# Nanobody mutations against a Bacillaceae ADP-ribose pyrophosphatase

Target, ADP-ribose pyrophosphatase: MVEHQTVIEASGMKIITNKYDKTYFHKKDNQSVVLLARDGDSFILIRQYREPVNDFVVQLPGGGVHPEESLDAAVKREFAEETGLCCEEAMYLGKIYAASWMSNDITHVYYSEAVSSGAGQKLEVHEKIDVLKIPIAECIEKIKQSVYNDTELCFAVLQVSLRGFLLPDRQ

Starting nanobody, numbered sequentially: QVQLQESGGGLVQAGGSLRLSCKASGILAGIDPFTWYRQAPGKERELVALIFEDWLPATVDSVKGRFTISRDNVQNTVYLEMNNLKPEDTAVYYCNATDMKRRIRYWGQGTQVTVSS

Structure prediction before any mutation:
């Protein structure tokens, strides 16, 4: 059986057509990390403009993984760069296939309750990222209303809810 | 309700090992997961490890490869095996249990771990 592929390549991304005429994106560097960071009764979120959807999106801090960098190191580095805060400890929650019919992207999701002061944001020249400290109850309400609709944010909140991390202590 | 009793703490030299136990008693239907937290002097309580009955255990990165969480469902006991202990592991270790049915978390009283250099 002969597999047919049409490849268009730009900036480490390929467009592939397989033998069933399905087209998808294939990235060489396909792994990203994000962090749901809790500071007391609040989550540390970011807000930035996303050209593909022409809208501001509230999301988790995160980004790509450097060559030879561990996922643990990448998530702490990205959190510090984007928020100017420090993540002392992180626990792996799992991975997401954000659009498995269309791309090979994998996002690894981490959770932290250990946030402290950092050295300030280290953004690229054209980046503008607003750091938000959002009460957990407000975040959940906005997810219910689909005002917060980023899949990585929603997955992370679901995972910490399933683990009981958002439940109150004994009354 | 649910009662949690930690044991197995103590004084140990750096590089040493301890095994903490958390014995659960009471009405245990619907209790899952179990979590270990620790609190060093002057610091806030911090997450260390988590285990579901049916899932792989998880730890925070600073104890990865050194600490192992496990569960004995016959004895209703959760263990934290701590190897290659460091002075920064010095803390009171708390067991936590999640009641998904009642949607609340229970805490034990804690056990002291002191790691001397």
């Amino acid at each position: 059986m002969v597999e047919h592929q049409t490849v268009i390549e730009a900036s480490g991304m390929k467009i592939i057509t397989n033998k069933y005429d399905k087209t998808y994106f294939h990235k060489k560097d396909n792994q990203s990390v994000v962090l749901l960071a809790r500071d007391g009764d609040s989550f540390i979120l970011i807000r930035q403009y996303r050209e593909p959807v022409n809208d501001f999106v509230v999301q988790l801090p995160g980004g790509g993984v450097h060559p030879e960098e561990s996922l643990d190191a990448a998530v702490k580095r990205e959190f510090a760069e984007e928020t100017g805060l420090c993540c002392e400890e992180a626990m792996y929650l799992g991975k997401i296939y954000a659009a498995s019919w269309m791309s090979n992207d994998i996002t690894h999701v981490y959770y932290s309750e250990a946030v402290s002061s950092g050295a300030g944001q280290k953004l690229e020249v054209h980046e503008k990222i607003d750091v938000l400290k959002i009460p957990i109850a407000e975040c959940i309400e906005k997810i219910k209303q689909s005002v917060y609709n980023d899949t990585e944010l929603c997955f992370a909140v679901l995972q910490v809810s399933l683990r009981g991390f958002l439940l109150p202590d004994r009354q | 309700q649910v009662q949690l009793q930690e044991s197995g703490g103590g004084l140990v030299q750096a590089g040493g090992s301890l095994r903490l136990s958390c014995k659960a008693s009471g009405i245990l239907a619907g209790i899952d997961p179990f979590t270990w937290y620790r609190q060093a002097p002057g610091k806030e309580r911090e997450l260390v490890a988590l285990i579901f009955e049916d899932w792989l255990p998880a730890t925070v990165d600073s104890v990865k490869g050194r600490f192992t969480i496990s569960r004995d469902n016959v004895q209703n006991t959760v263990y934290l095996e701590m190897n290659n202990l460091k002075p920064e592991d010095t803390a009171v270790y708390y067991c936590n249990a999640t009641d998904m049915k009642r949607r609340i978390r229970y805490w034990g009283q804690g056990t002291q771990v002191t790691v001397s250099s």

All structures and binding outcomes here are computed, and none has been checked by experiment.

## CDR2, CDR3 and the target's C-terminal end

The first design combines L50->V and F52->Y in CDR2 with I104->Q in CDR3. In the parent, L50 lies against target M91, R163 and F165, F52 against target R163, and I104 against target D169 and R170. When you put these mutations into the binder, predicted affinity falls sharply. No reliable pose emerges, so the cause is unclear, and the starting design remains the parent.

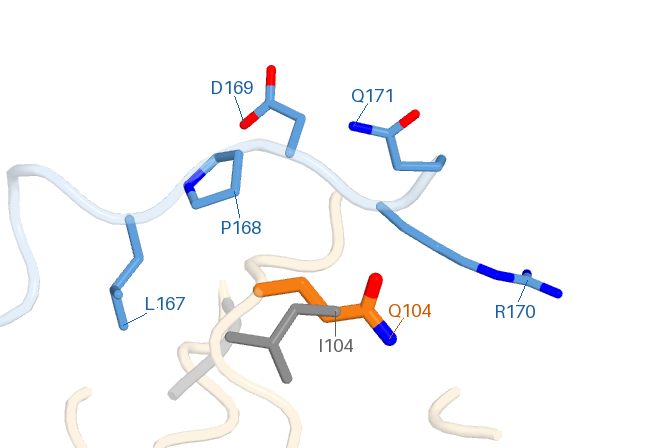
I104->Q near target D169 and R170, with the old side chain gray, the new one orange and target residues blue. Each close-up shows one of several predicted models, with close polar atoms joined by dashes; only those that persist from model to model count as bonds in the text.

A58->L and T59->R enlarge two CDR2 residues: A58 rests on target M91, while T59 only grazes target A90 and M91. In the computed evaluation, the pair hurts binding badly. The binder cannot be placed with confidence, perhaps because there is little room beside target M91.

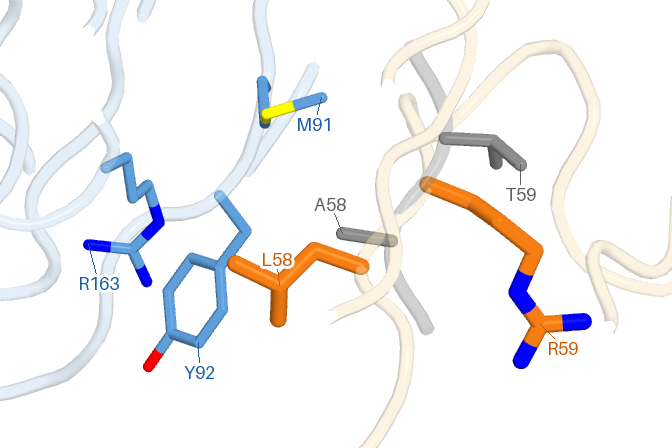
A58->L and T59->R near target M91, Y92 and R163.

Next come W55->A, R103->M and Y106->E. Binder W55 skims target R163, R103 lies on target L167, and Y106 on target R170. The model suggests that these mutations leave affinity higher than before, and this design becomes the parent.

A55 has no stable contact, M103 stays on target L167, and E106 adds a salt bridge while still lying against target R170. Elsewhere, binder Q1 reaches target R170 and T98 reaches target G164, while M100 leaves target L162. Pairing an acid with arginine and a nonpolar side chain with leucine plausibly helps, though no single mutation can take the credit.

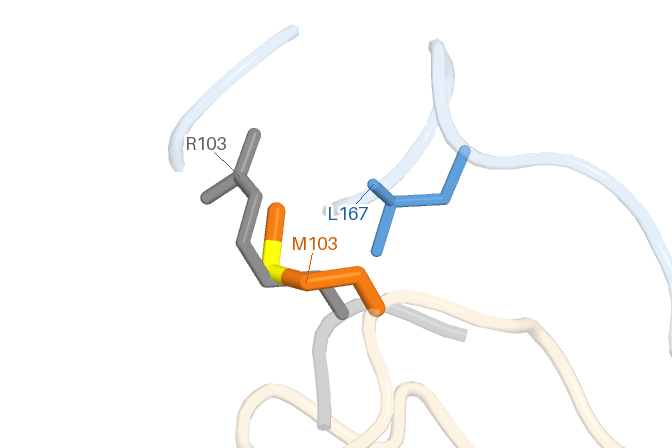
R103->M beside target L167.

M103->D, R105->H and E106->Y all fall in CDR3. M103 and R105 touch target L167, R105 forms backbone hydrogen bonds with target P168 and R170, and E106 holds the salt bridge. In the prediction, the combination seems strongly unfavorable to binding. There is no dependable pose, but putting a charge beside a leucine and removing an ion pair could both be costly.

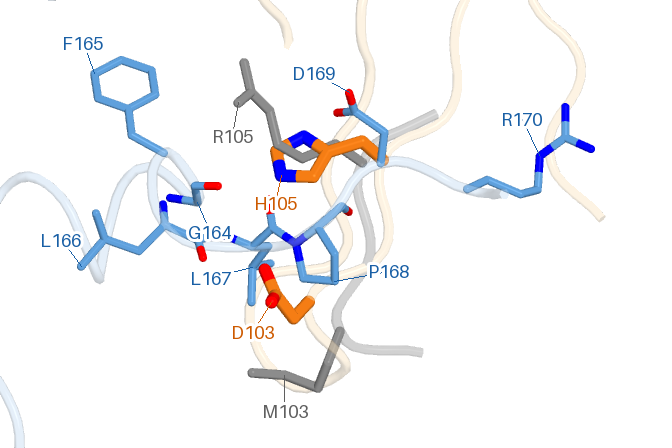
R105->H and M103->D overlaid on the parent's pose, near target L167 through R170.

## Around target R163 and G164

L50->Y and F52->P alter the two CDR2 residues that lean on target R163, with L50 also covering target M91 and F165. The computed ranking places this design far below the parent. Y50 keeps leucine's partners, but P52 makes no lasting contact, and binder T98 loses its hold on target R163 and G164. Proline may uncover the arginine or distort the loop.

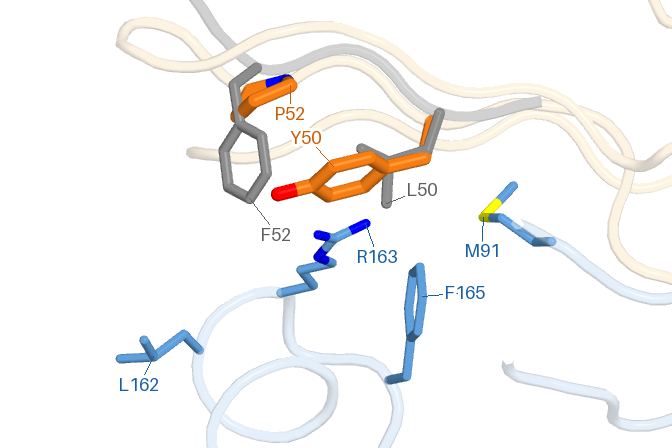
L50->Y and F52->P near target M91, R163 and F165.

L50->Y appears again, now with T98->Y. Besides L50's contacts, this affects T98's hydrogen bond to the target R163 backbone and its contact with target G164. Honestly, the mutant looks like a big step backward in predicted binding. Its placement is uncertain, and two added rings may crowd this patch.

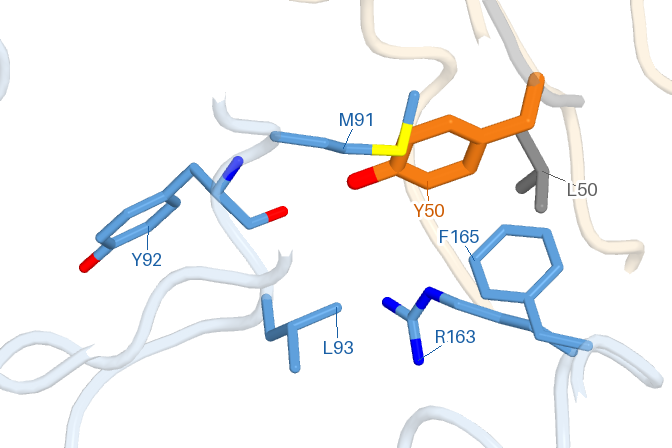
L50->Y overlaid on the parent's pose, near target M91, R163 and F165.

F52->D, T98->Y and R105->I change the residues facing target R163, G164 and the L167 to R170 tail. With these in the binder, predicted affinity drops steeply. The nanobody moves to another surface: D52 forms a salt bridge with target K128, Y98 meets target D130, V131 and L132, and I105 meets target R47 and L132. The move suggests that the original site no longer suits it.

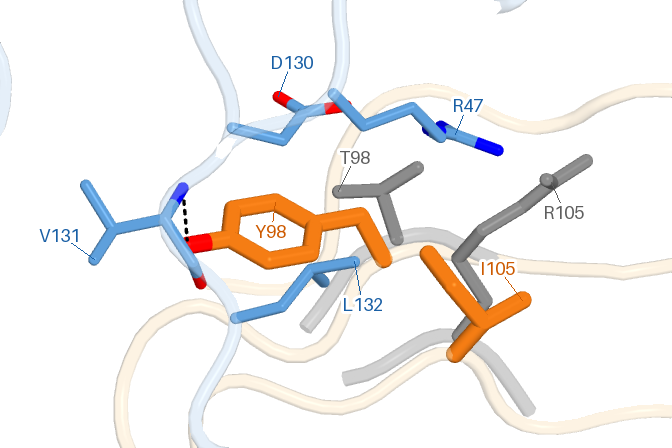
R105->I and T98->Y near target R47, D130, V131 and L132, with the parent laid onto the variant's pose.

T98->V and D99->G remove the hydroxyl of T98, which sits at target R163 and G164, and the side chain of D99, which has no regular target partner. Evaluated computationally, the pair does serious harm to binding. No trustworthy pose results. Glycine might loosen CDR3, but that is conjecture.

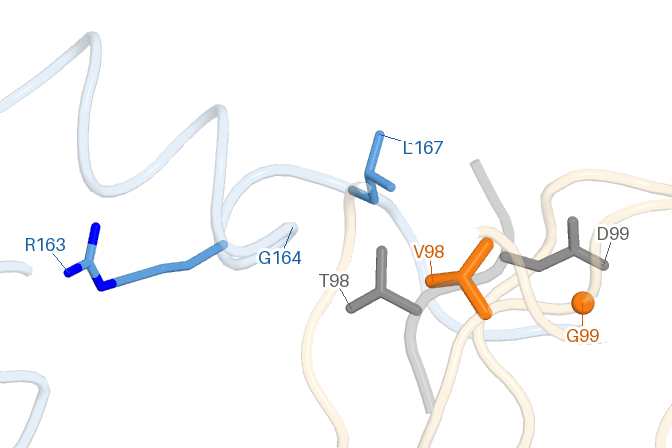
T98->V and D99->G overlaid on the parent's pose, near target R163, G164 and L167.

## CDR1 and CDR2 at target R163 and F165

P33->I and T35->V in CDR1 accompany L50->G. P33 touches target R163, T35 brushes target F165, and L50 contacts both along with target M91. The model puts affinity much lower than before and finds no convincing pose. Removing the leucine side chain probably leaves a hole over nonpolar target surface.

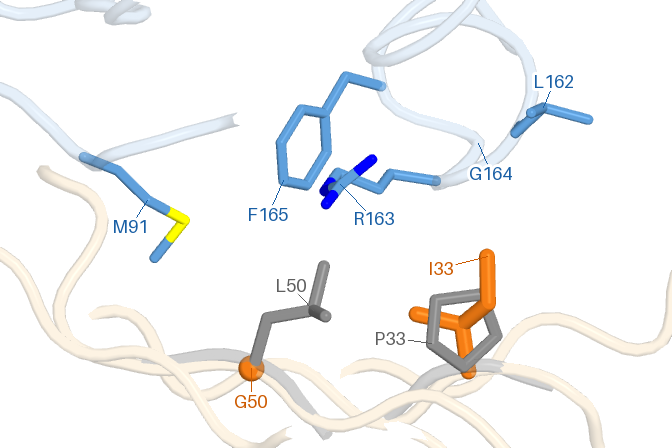
L50->G and P33->I overlaid on the parent's pose, near target M91, R163 and F165.

F52->Y and T59->V modify the ring resting on target R163 and a residue at the fringe of target A90 and M91. Placed in the parent, they seem highly unfavorable to predicted binding. Y52 stays on target R163 and adds hydrogen bonds to the backbones of target L162 and R163, while V59 remains peripheral. The contacts do not explain the loss, and extra hydrogen bonds evidently guarantee nothing.

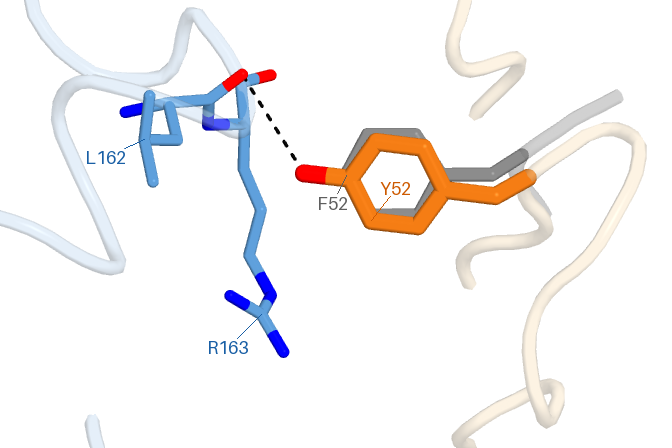
F52->Y beside target L162 and R163.

T35->R and I104->Y put larger side chains where T35 grazes target F165 and I104 lies on target R170. Modelled against the target, this design ranks well below the parent.

R35 hydrogen-bonds to the target R163 backbone and contacts target F165, and Y104 stays on target R170. The framework loses ground, however: L47 leaves target Y111, V60 leaves target E89, and D61 loses its salt bridge with target K76 while approaching the like charge of target D72. The added bulk may tilt the binder.

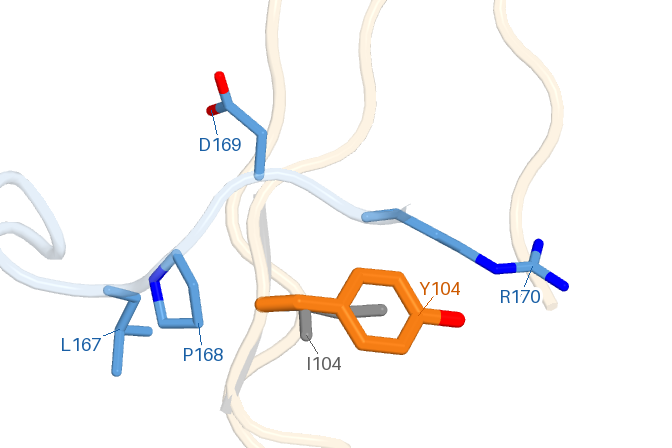
I104->Y near target L167 through R170.

F52->M is paired with T59->V, again changing the ring on target R163 and the threonine near target A90 and M91. This mutant looks like an improvement in predicted binding, and it becomes the parent.

M52 keeps the contact with target R163, and V59 is still marginal. Binder T35 now settles on target F165, while T98 gives up its hydrogen bond to target R163 and its close contact with target G164. The F52->Y, T59->V design differs only at position 52, so methionine is clearly preferred to tyrosine, perhaps because it flexes around the arginine. Its advantage over phenylalanine cannot be separated from T59->V.

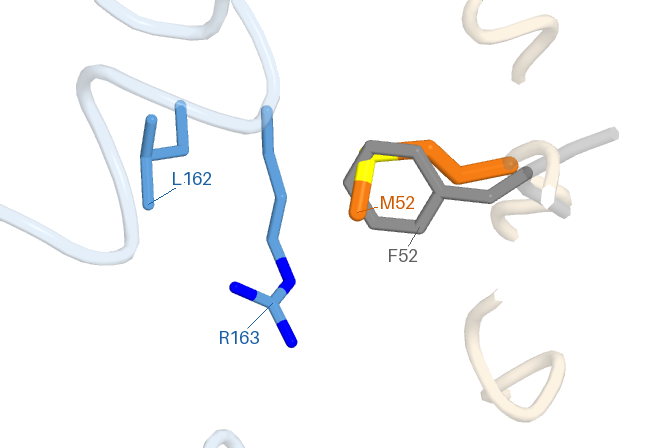
F52->M beside target L162 and R163.

## Position 105 and the target's tail

M52->Y and R105->S replace the methionine on target R163 and the arginine that lies on target L167 and pairs its backbone with target P168 and R170. When these go into the binder, computed affinity falls a long way. No pose is well supported. Tyrosine has already fared poorly at 52, so the serine's share is unknown.

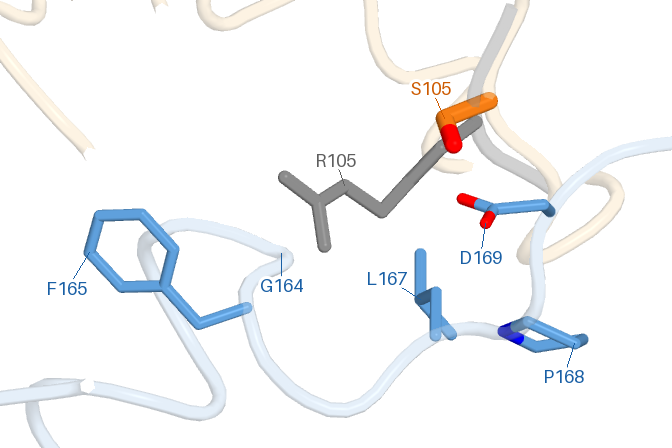
R105->S overlaid on the parent's pose, near target L167, P168 and D169.

M52->F, I104->L and R105->N restore the original ring facing target R163 and change the residues on target R170 and L167. Evaluation predicts that they hurt binding severely, and the binder has no settled position. Asparagine can still make backbone hydrogen bonds, but may be too short to cover target L167.

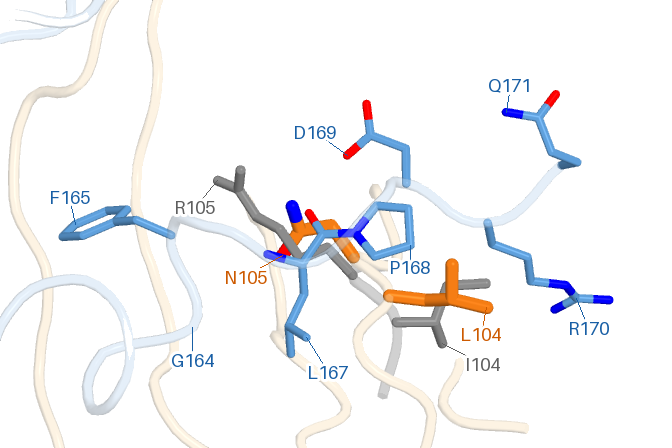
R105->N and I104->L overlaid on the parent's pose, near target L167 through Q171.

R105->H and E106->Y return, this time with M103 intact. They change the residue paired with the target's tail and the acid bridging to target R170. The model suggests far lower affinity than before, with no credible pose. The pair is therefore damaging even without M103->D, possibly because it weakens two neighboring holds on the tail.

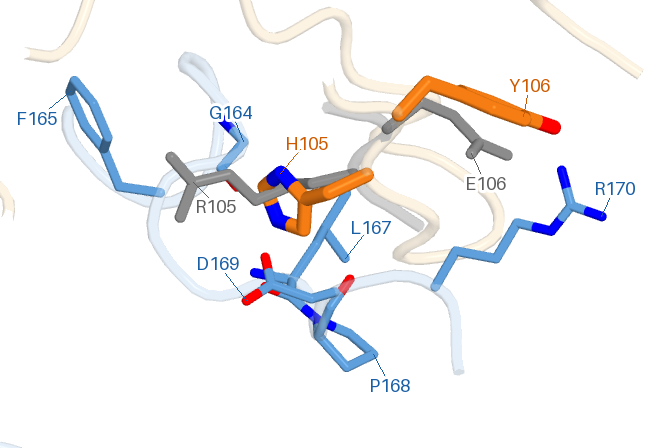
R105->H and E106->Y overlaid on the parent's pose, near target L167 through R170.

M52->L and R105->G put a branched residue where methionine meets target R163 and strip away the side chain on target L167. The combination seems very unfavorable to modelled binding, and the pose is unresolved. Like the other replacements at 105, glycine lacks arginine's reach, which may matter for holding the tail.

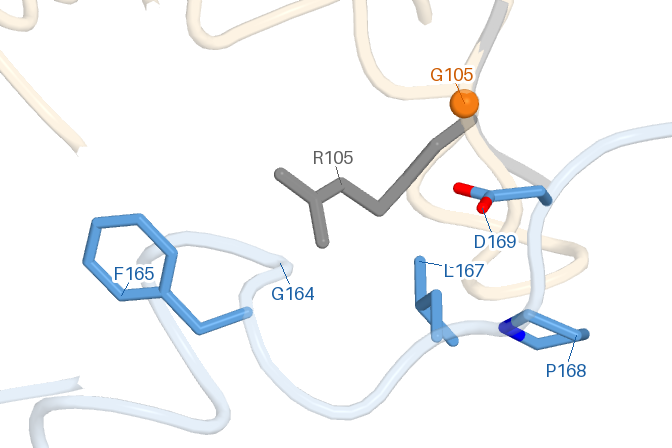
R105->G overlaid on the parent's pose, near target L167, P168 and D169.

## CDR1 and its neighbors

P33->V, T98->Q and I104->L involve P33 on target R163, I104 on target R170, and T98, now only loosely near target R163, G164 and L167. The prediction ranks this design far beneath the parent. Without a reliable pose the cause is open, though losing proline could relax CDR1.

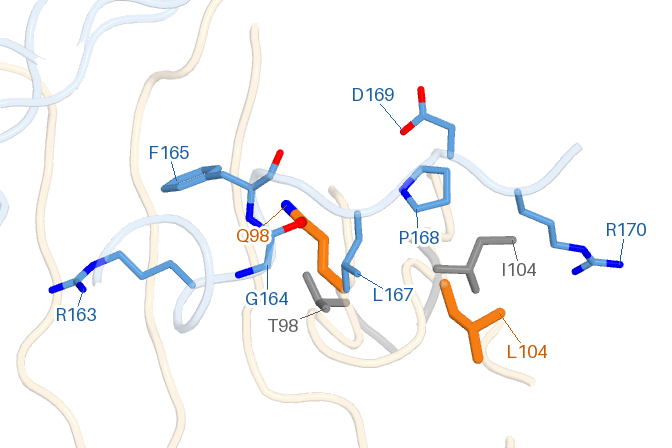
I104->L and T98->Q overlaid on the parent's pose, near target R163, G164, L167 and R170.

T35->V, L50->G and M52->L change T35 on target F165, L50 on target M91, R163 and F165, and M52 on target R163. Honestly, this looks like a major step backward in predicted affinity. V35 keeps target F165, but G50 only grazes target M91 and L52 only grazes target L162. Binder E46 moves away from the like charge of target E89, which apparently cannot offset the lost CDR2 packing.

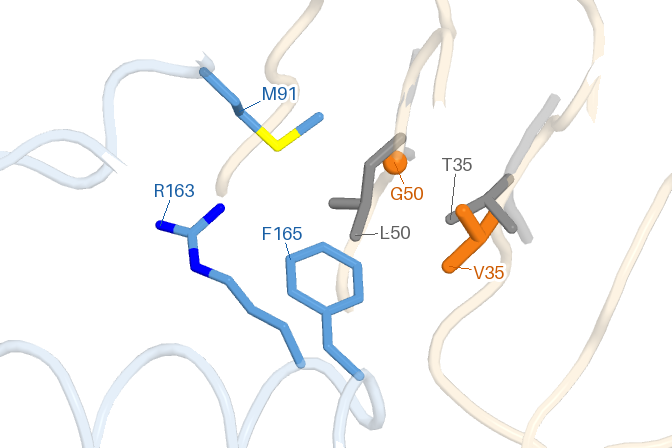
L50->G and T35->V near target M91, R163 and F165.

## What this target wants

The best design carries F52->M, W55->A, T59->V, R103->M and Y106->E. Its interface is modelled with confidence, and it is predicted to bind far better than the starting nanobody.

Final sequence: QVQLQESGGGLVQAGGSLRLSCKASGILAGIDPFTWYRQAPGKERELVALIMEDALPAVVDSVKGRFTISRDNVQNTVYLEMNNLKPEDTAVYYCNATDMKRMIREWGQGTQVTVSS

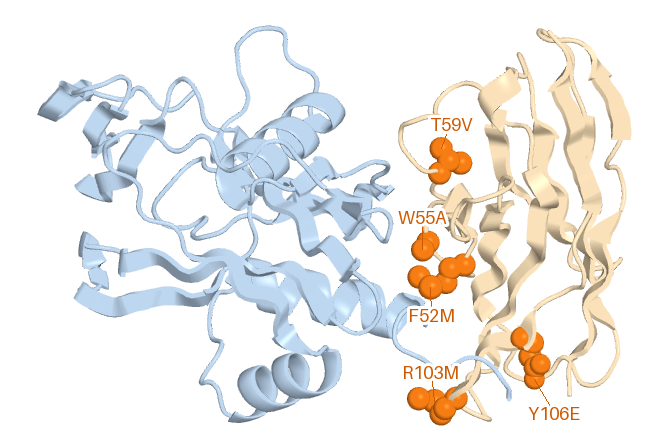
The final complex, with the target pale blue, the binder pale orange and side chains that differ from the start as orange spheres.

Over target M91, R163 and F165, the predictions favor close, mostly nonpolar packing from binder L47, L50 and flexible M52, bordered by compact P33, T35 and A58. Along the target's tail, they favor nonpolar M103 and long R105 on target L167, with I104 and acidic E106 on target R170. Every design that replaces L50 or R105 does much worse, though always alongside other mutations.

The favored pose also rests on framework contacts that were never mutated: binder Y37 with target E113, V60 and S62 with target E89, D61 with target K76 and A90, K64 with target D72, and W107 with target D169.

The predictions argue against tyrosine at 52, against either shrinking or enlarging L50, and against giving up the acid at 106. They also discourage added bulk at 35, 58 or 98, and new hydrogen bonds gained at the expense of existing contacts. Most of these cautions come from combined mutations, so they are firmer for the combinations than for any single residue.